The target is an HTH merR-type domain-containing protein from Chromatiaceae, possibly just one domain of it.

Target sequence: MQALQLRERAGCAEAERKAWERVGVLVAMRPAAGTGVHAQYDDANLVAALIAMEMKRMGVTASRYAAAFSALHTWLRARSSLDWPRYRVFMAPGRTEFQRSGEPTATALAGFSLDLKPLCARLFGDKRPEPLQRALPLPLGAVR

Starting minibinder sequence: QRVLVEIEYTNPYSSVTIHFPAPSDSPEDIAKGAEDFHRKHGSPLPSREDLAGYTVRIRVRRLR

Predicted complex (target, then binder):
């Protein structure tokens, strides 16, 4: 997907996309430094952007986790995106671990963790709307 | 005595947890640990508005 589509789906500003790419939170599938060539992003980058948005909401600076995001990108691309929802990711500035959802984190390190299932549901569930369905509005389903 | 504190923030779209060690499970030690975590890993604690719609749950585990 192009940068605009990534931004719209993740809900981030252009300045955030650029800052995250500069520090390695996002890793474009872009060609070498050409002019007039748009950055291309894959689903792993969308997951990374969604995680960075949750970090921002929780007052956690994603750039402090650059090494953790690098490990995240490697892990996500090493397996099918169908497997991603089965996992919870733990991230610390110098460490990343993946565990099956529902398993407790074994490490005593300070860090941020996140269940990948809700993010993948937004990523893939919205991409395959059933004919009888309508796109689920984000804020409506969360309200109590 | 030493514990791992897990503050879990959940809504229908997200399940995120902040992890940090604390000397005990007392409210004072948990609050200090959360502030220390945000000092080291980010910015000040999120506002009430930032957390609107989240269920917040604190779990404590003994370190093995």
């Amino acid at each position: 997907m192009q940068a605009l589509q990534l931004r719209e789906r993740a809900g981030c500003a252009e300045a955030e996309r650029k800052a995250w790419e500069r520090v390695g939170v996002l890793v474009a599938m872009r060609p070498a430094a050409g002019t007039g060539v748009h950055a291309q992003y894959d689903d792993a980058n969308l997951v990374a952007a969604l995680i960075a948005m949750e970090m921002k909401r929780m007052g956690v600076t994603a750039s402090r986790y650059a090494a953790a995001f690098s490990a995240l990108h490697t892990w996500l691309r090493a397996r099918s995106s169908l497997d991603w929802p089965r996992y919870r990711v733990f991230m610390a500035p110098g460490r990343t671990e993946f565990q099956r959802s529902g398993e407790p984190t074994a490490t005593a390190l300070a860090g941020f963790s996140l269940d990948l299932k809700p993010l993948c549901a937004r990523l893939f569930g919205d991409k395959r709307p059933e004919p009888l369905q309508r796109a689920l509005p984000l804020p409506l389903g969360a309200v109590r | 005595q030493r514990v791992l504190v897990e503050i879990e923030y959940t809504n229908p779209y997200s399940s995120v947890t902040i992890h940090f060690p604390a000397p005990s499970d007392s409210p004072e030690d948990i609050a200090k640990g959360a502030e220390d975590f945000h000092r080291k890993h980010g910015s000040p604690l999120p506002s009430r508005e930032d957390l609107a719609g989240y269920t917040v749950r604190i779990r404590v585990r003994r370190l093995r």

All structures and changes in binding described here come from computation, not from measurement.

What does Y9F, in the binder's first strand, do to binding? It is predicted to be harmless but no help. Either ring rests against target M58, so the tyrosine hydroxyl appears dispensable. Elsewhere, binder H38 loses its hydrogen bond to the backbone of target G59, at no evident cost. The binder keeps Y9.

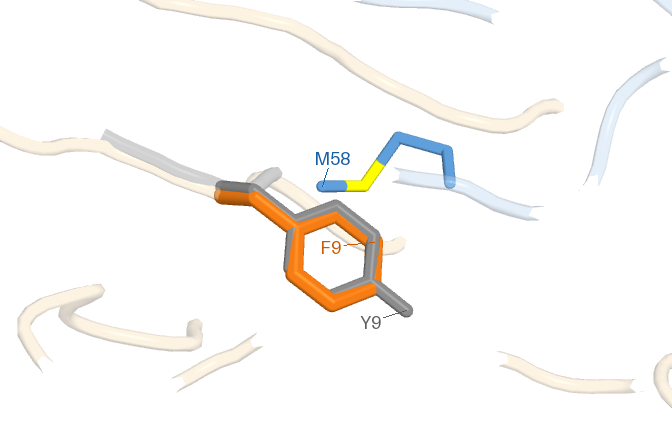
Y9F is shown beside target M58, with the old side chain gray, the new one orange and target residues blue. Here and below, any dashes link polar atoms that lie close in one sampled model; a bond that most other predictions lack is treated as absent in the text.

How does H19W, in the second strand, fare? It is predicted to weaken binding severely and is dropped. H19 lies against target F90, T105, G111, F112 and S113, pairs its backbone with G111 and hydrogen bonds to S113. With tryptophan, the binder can no longer be placed reliably on the target. The larger ring probably cannot fit this snug site.

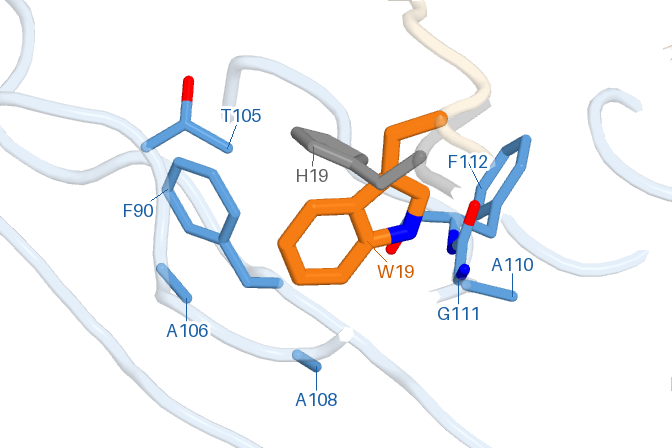
H19W is shown with target F90, T105, G111, F112 and their neighbours.

What follows from E6I, in the first strand? The change is disfavored by the calculation, so E6 stays. The glutamate only grazes target T105, and isoleucine makes no lasting contact. However, binder H19 also loses its packing against target G111, F112 and S113, which suggests that the harm comes indirectly, from unsettling the neighbouring strand.

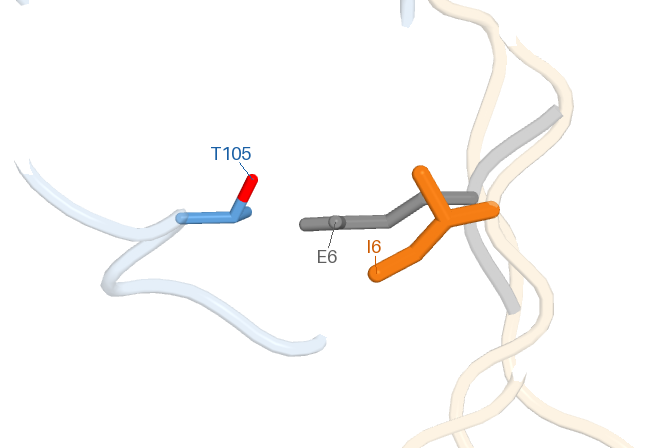
E6I is shown with target T105.

What is the effect of S43P, in the loop after the binder's helix? It is expected to reduce affinity and is set aside. S43 forms a backbone-to-backbone hydrogen bond with target G59, whereas proline merely leans on that residue. Proline has no backbone NH to donate, a likely reason for the setback. Binder S14 gains packing against target E54, while binder Y54 loses it against target M58.

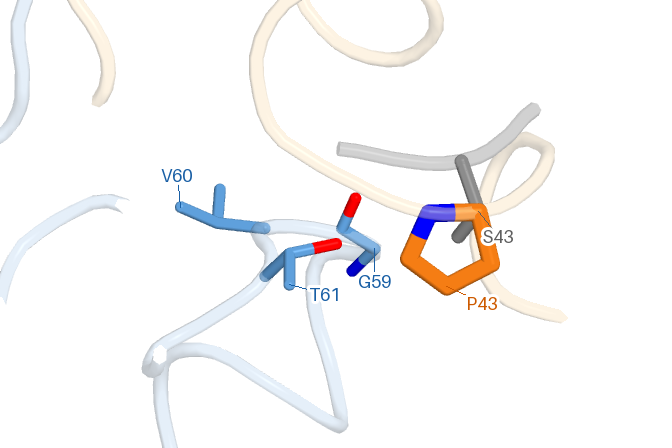
S43P is shown with target G59, V60 and T61.

How does the complex respond to H38Y, in the helix? The modelled interface deteriorates, and H38 is retained. Histidine touches target G59 and hydrogen bonds to its backbone. Tyrosine still touches G59 but bonds to the backbone of target M58 instead, and the binder shifts position. The longer side chain may be accommodated only at the expense of the overall fit.

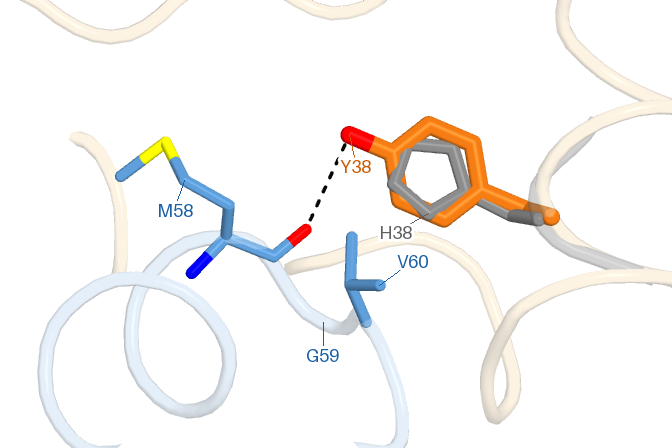
H38Y is shown with target M58, G59 and V60.

What about I18H, in the second strand? It is predicted to be very harmful and is discarded. I18 makes only light contact with target M58, G111 and F112, yet histidine leaves the binder without a dependable placement. A polar ring may be poorly tolerated beside these nonpolar residues, or it may disturb the binder's own core.

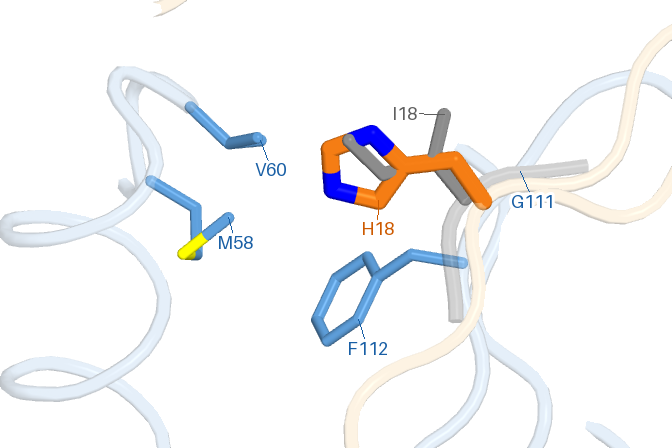
I18H is shown with target M58, V60, G111 and F112.

Where does Y13T, in the loop before the second strand, lead? Predicted affinity stays about the same, and Y13 remains. Tyrosine brushes target P118, R122 and P137, while threonine reaches only P118 and R122. Binder H38 also loses its packing against target G59. The aromatic ring seems to contribute little at this edge of the interface.

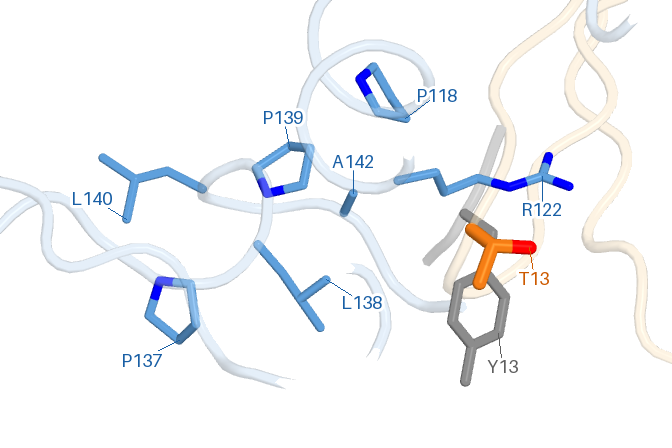
Y13T is shown with target P118, R122, P137 and nearby residues.

What does L4M, in the first strand, bring? It is predicted to strengthen binding, and this becomes the best design so far. Both side chains sit against target A108, and binder R61 loses a hydrogen bond to the backbone of target T105. Flexible methionine may settle more comfortably against the small alanine, but the contacts do not establish why it helps.

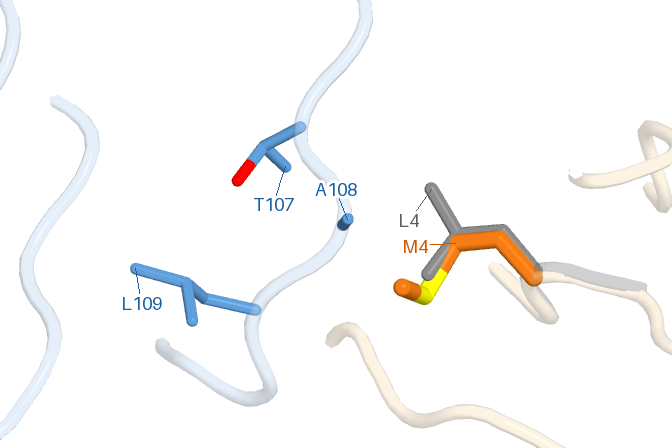
L4M is shown with target T107, A108 and L109, the old binder laid onto the new pose.

With M4 in place, how does K40Q, in the helix, compare? The calculation has no real preference, so K40 stays. Lysine and glutamine make the same hydrogen bond to target R64 through their own backbone. That bond needs no particular side chain, which probably explains why removing the positive charge matters so little.

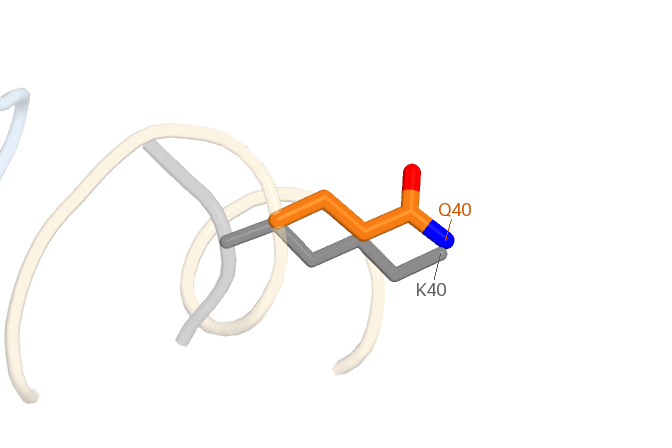
K40Q is shown with no target residue close enough to be drawn.

What comes of P44A, in the loop after the helix? It is expected to enhance affinity and joins L4M in the best design so far. Proline skims target G59, and alanine skims both M58 and G59, hardly enough to explain the gain. Freeing the backbone from the proline ring may let this loop sit more easily against the target.

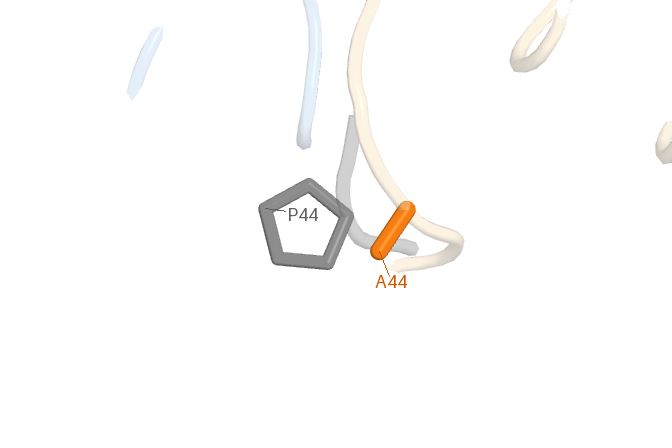
P44A is shown with no target residue close enough to be drawn.

How does the neighbouring change S43Y turn out? Binding is predicted to be essentially unchanged, and S43 is kept. Tyrosine preserves the backbone-to-backbone hydrogen bond with target G59, lies against that residue and adds a hydrogen bond to the backbone of target K56. Taken with S43P, this suggests that the backbone bond matters more here than extra side-chain contacts.

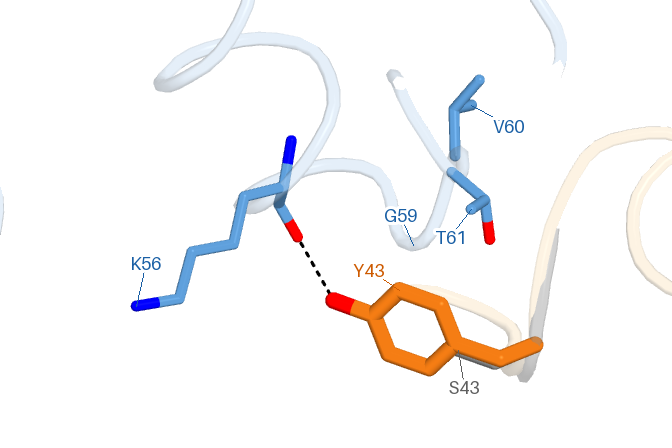
S43Y is shown with target K56, G59, V60 and T61.

What happens with V16S, in the second strand? The modelled interface improves, so the best design so far now carries L4M+P44A+V16S. Valine contacts target E54, M58, F112 and L114, while serine touches only F112 and L114. Lost contacts do not by themselves explain a gain. A smaller, polar side chain may relieve crowding or be a better neighbour for the charged target E54.

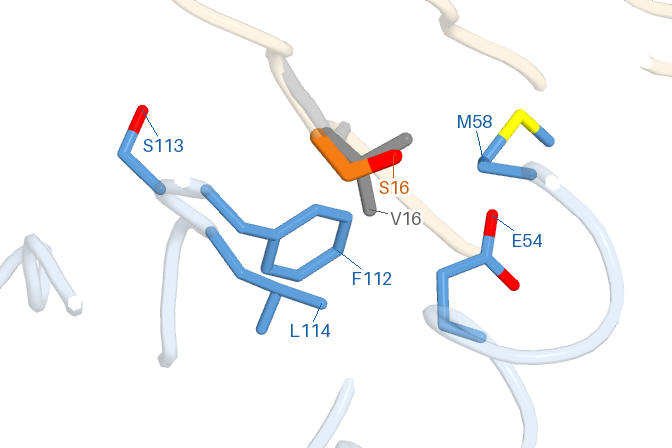
V16S is shown with target E54, M58, F112, S113 and L114.

Next door, what does S15T do? It is predicted to be neutral and is not adopted. Both residues form a backbone-to-backbone hydrogen bond with target D115, and threonine also presses against that residue. The strand pairing appears to be what counts, with little to gain from an added methyl group.

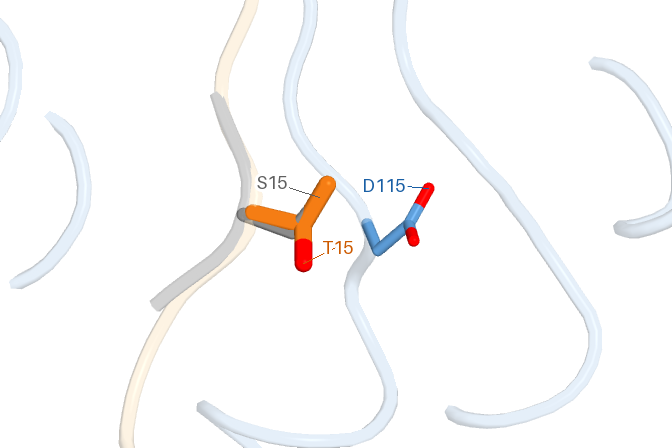
S15T is shown with target D115, the old binder laid onto the new pose.

What is the result of V56I, in the third strand? Affinity is expected to hold about level, and V56 stays. Neither residue makes consistent contact with the target. Both are branched, nonpolar and well suited to a strand, so the binder probably absorbs the difference easily.

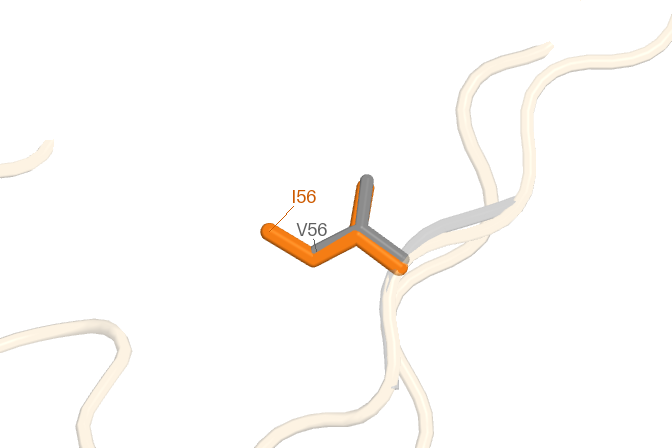
V56I is shown with no target residue close enough to be drawn.

How does E28A, early in the helix, fare? The modelled interface is neither better nor worse to any real degree, and E28 remains. Neither glutamate nor alanine keeps in touch with the target. Alanine suits a helix, and the lost charge seems unimportant this far from the contacts.

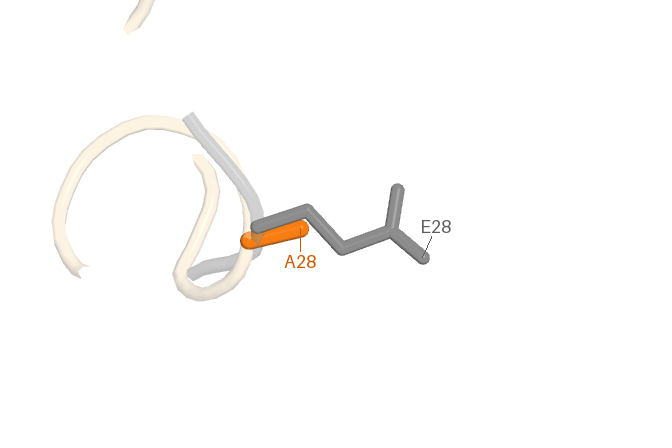
E28A is shown with no target residue close enough to be drawn.

What follows from S14A, at the start of the second strand? It is predicted to be harmless, with no clear benefit, so S14 is kept. Serine hydrogen bonds to target E54, whereas alanine simply rests against it, and binder Y54 gains packing against the same glutamate. Either the hydrogen bond is worth little or the new packing offsets its loss.

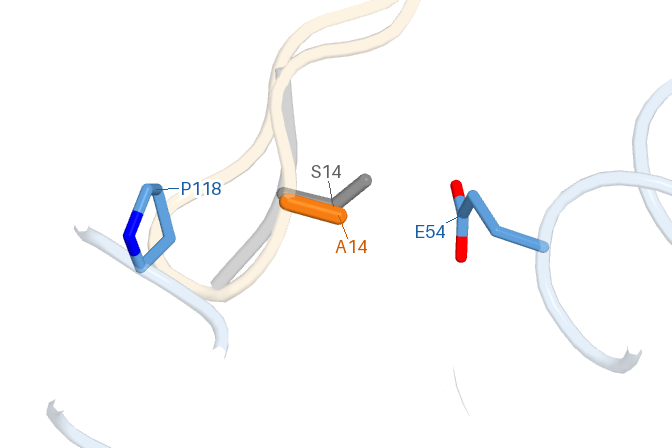
S14A is shown with target E54 and P118.

What does K40E, a charge reversal in the helix, do? Predicted binding hardly moves, and K40 again stays. Glutamate keeps the hydrogen bond from the binder's backbone to target R64, but no salt bridge with that arginine appears. Elsewhere, binder R61 regains its bond to the backbone of target T105. As with K40Q, the charge here seems to matter little.

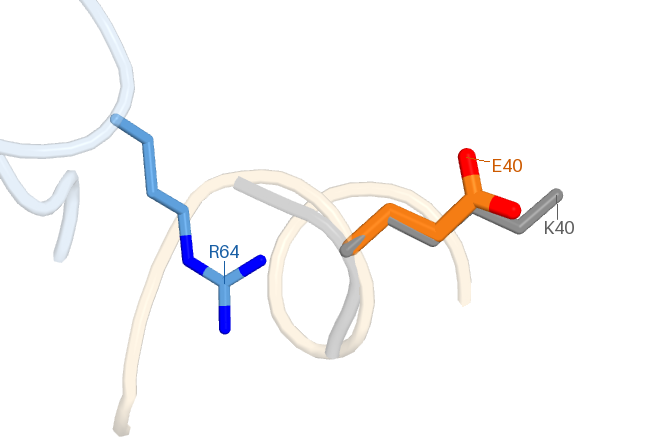
K40E is shown with target R64.

What is the effect of Q1G, at the binder's N-terminus? The calculation rates it about equal to the best design so far, and Q1 is retained. Neither glutamine nor glycine has a persistent contact with the target, so removing this side chain probably leaves the interface undisturbed.

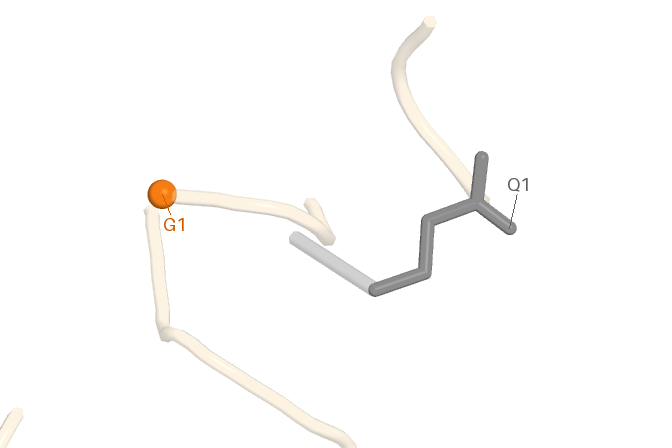
Q1G is shown with the old binder laid onto the new pose and no target residue close enough to be drawn.

The best design overall carries L4M+V16S+P44A. It is predicted to bind far more strongly than the starting design, and its interface is modelled with confidence.

Final minibinder sequence: QRVMVEIEYTNPYSSSTIHFPAPSDSPEDIAKGAEDFHRKHGSALPSREDLAGYTVRIRVRRLR

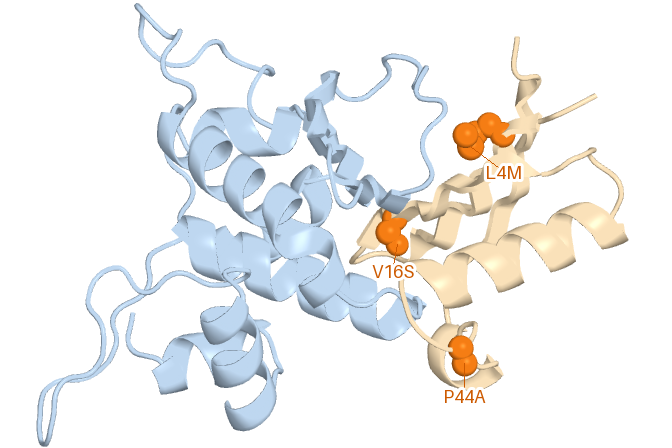
The final complex is shown with the target pale blue, the binder pale orange and the side chains that differ from the start as orange spheres.

What, then, does this target want from a binder? The predictions favor a strand that pairs with the target's own, with binder S15, T17 and H19 bonding backbone to backbone with target D115, S113 and G111. Along this strand, they prefer histidine at 19 beside target F90, nonpolar isoleucine at 18 and small, polar serine at 16 against target F112 and L114.

They also favor a helix and loop that hold the target from G59 to Y65. Binder F37 supplies an aromatic ring against target V60, A110 and G111, and binder H38 bonds to the backbone of target G59. Binder H41 hydrogen bonds to target T61 and Y65, although it and F37 are untested by any change. Position 43 appears to need a free backbone NH, and alanine is preferred to proline at 44. Nonpolar surfaces complete the modelled interface, with binder Y9, P46, L51 and Y54 around target M58, and binder M4 and L63 against target A108.

The predictions argue most strongly against tryptophan at binder position 19 and histidine at 18, and also against isoleucine at 6, tyrosine at 38 and proline at 43. The changes tried at positions 1, 9, 13, 14, 15, 28, 40 and 56 make little computed difference. Overall, the calculation favors intact backbone pairing and side chains that fit comfortably over simply adding contacts.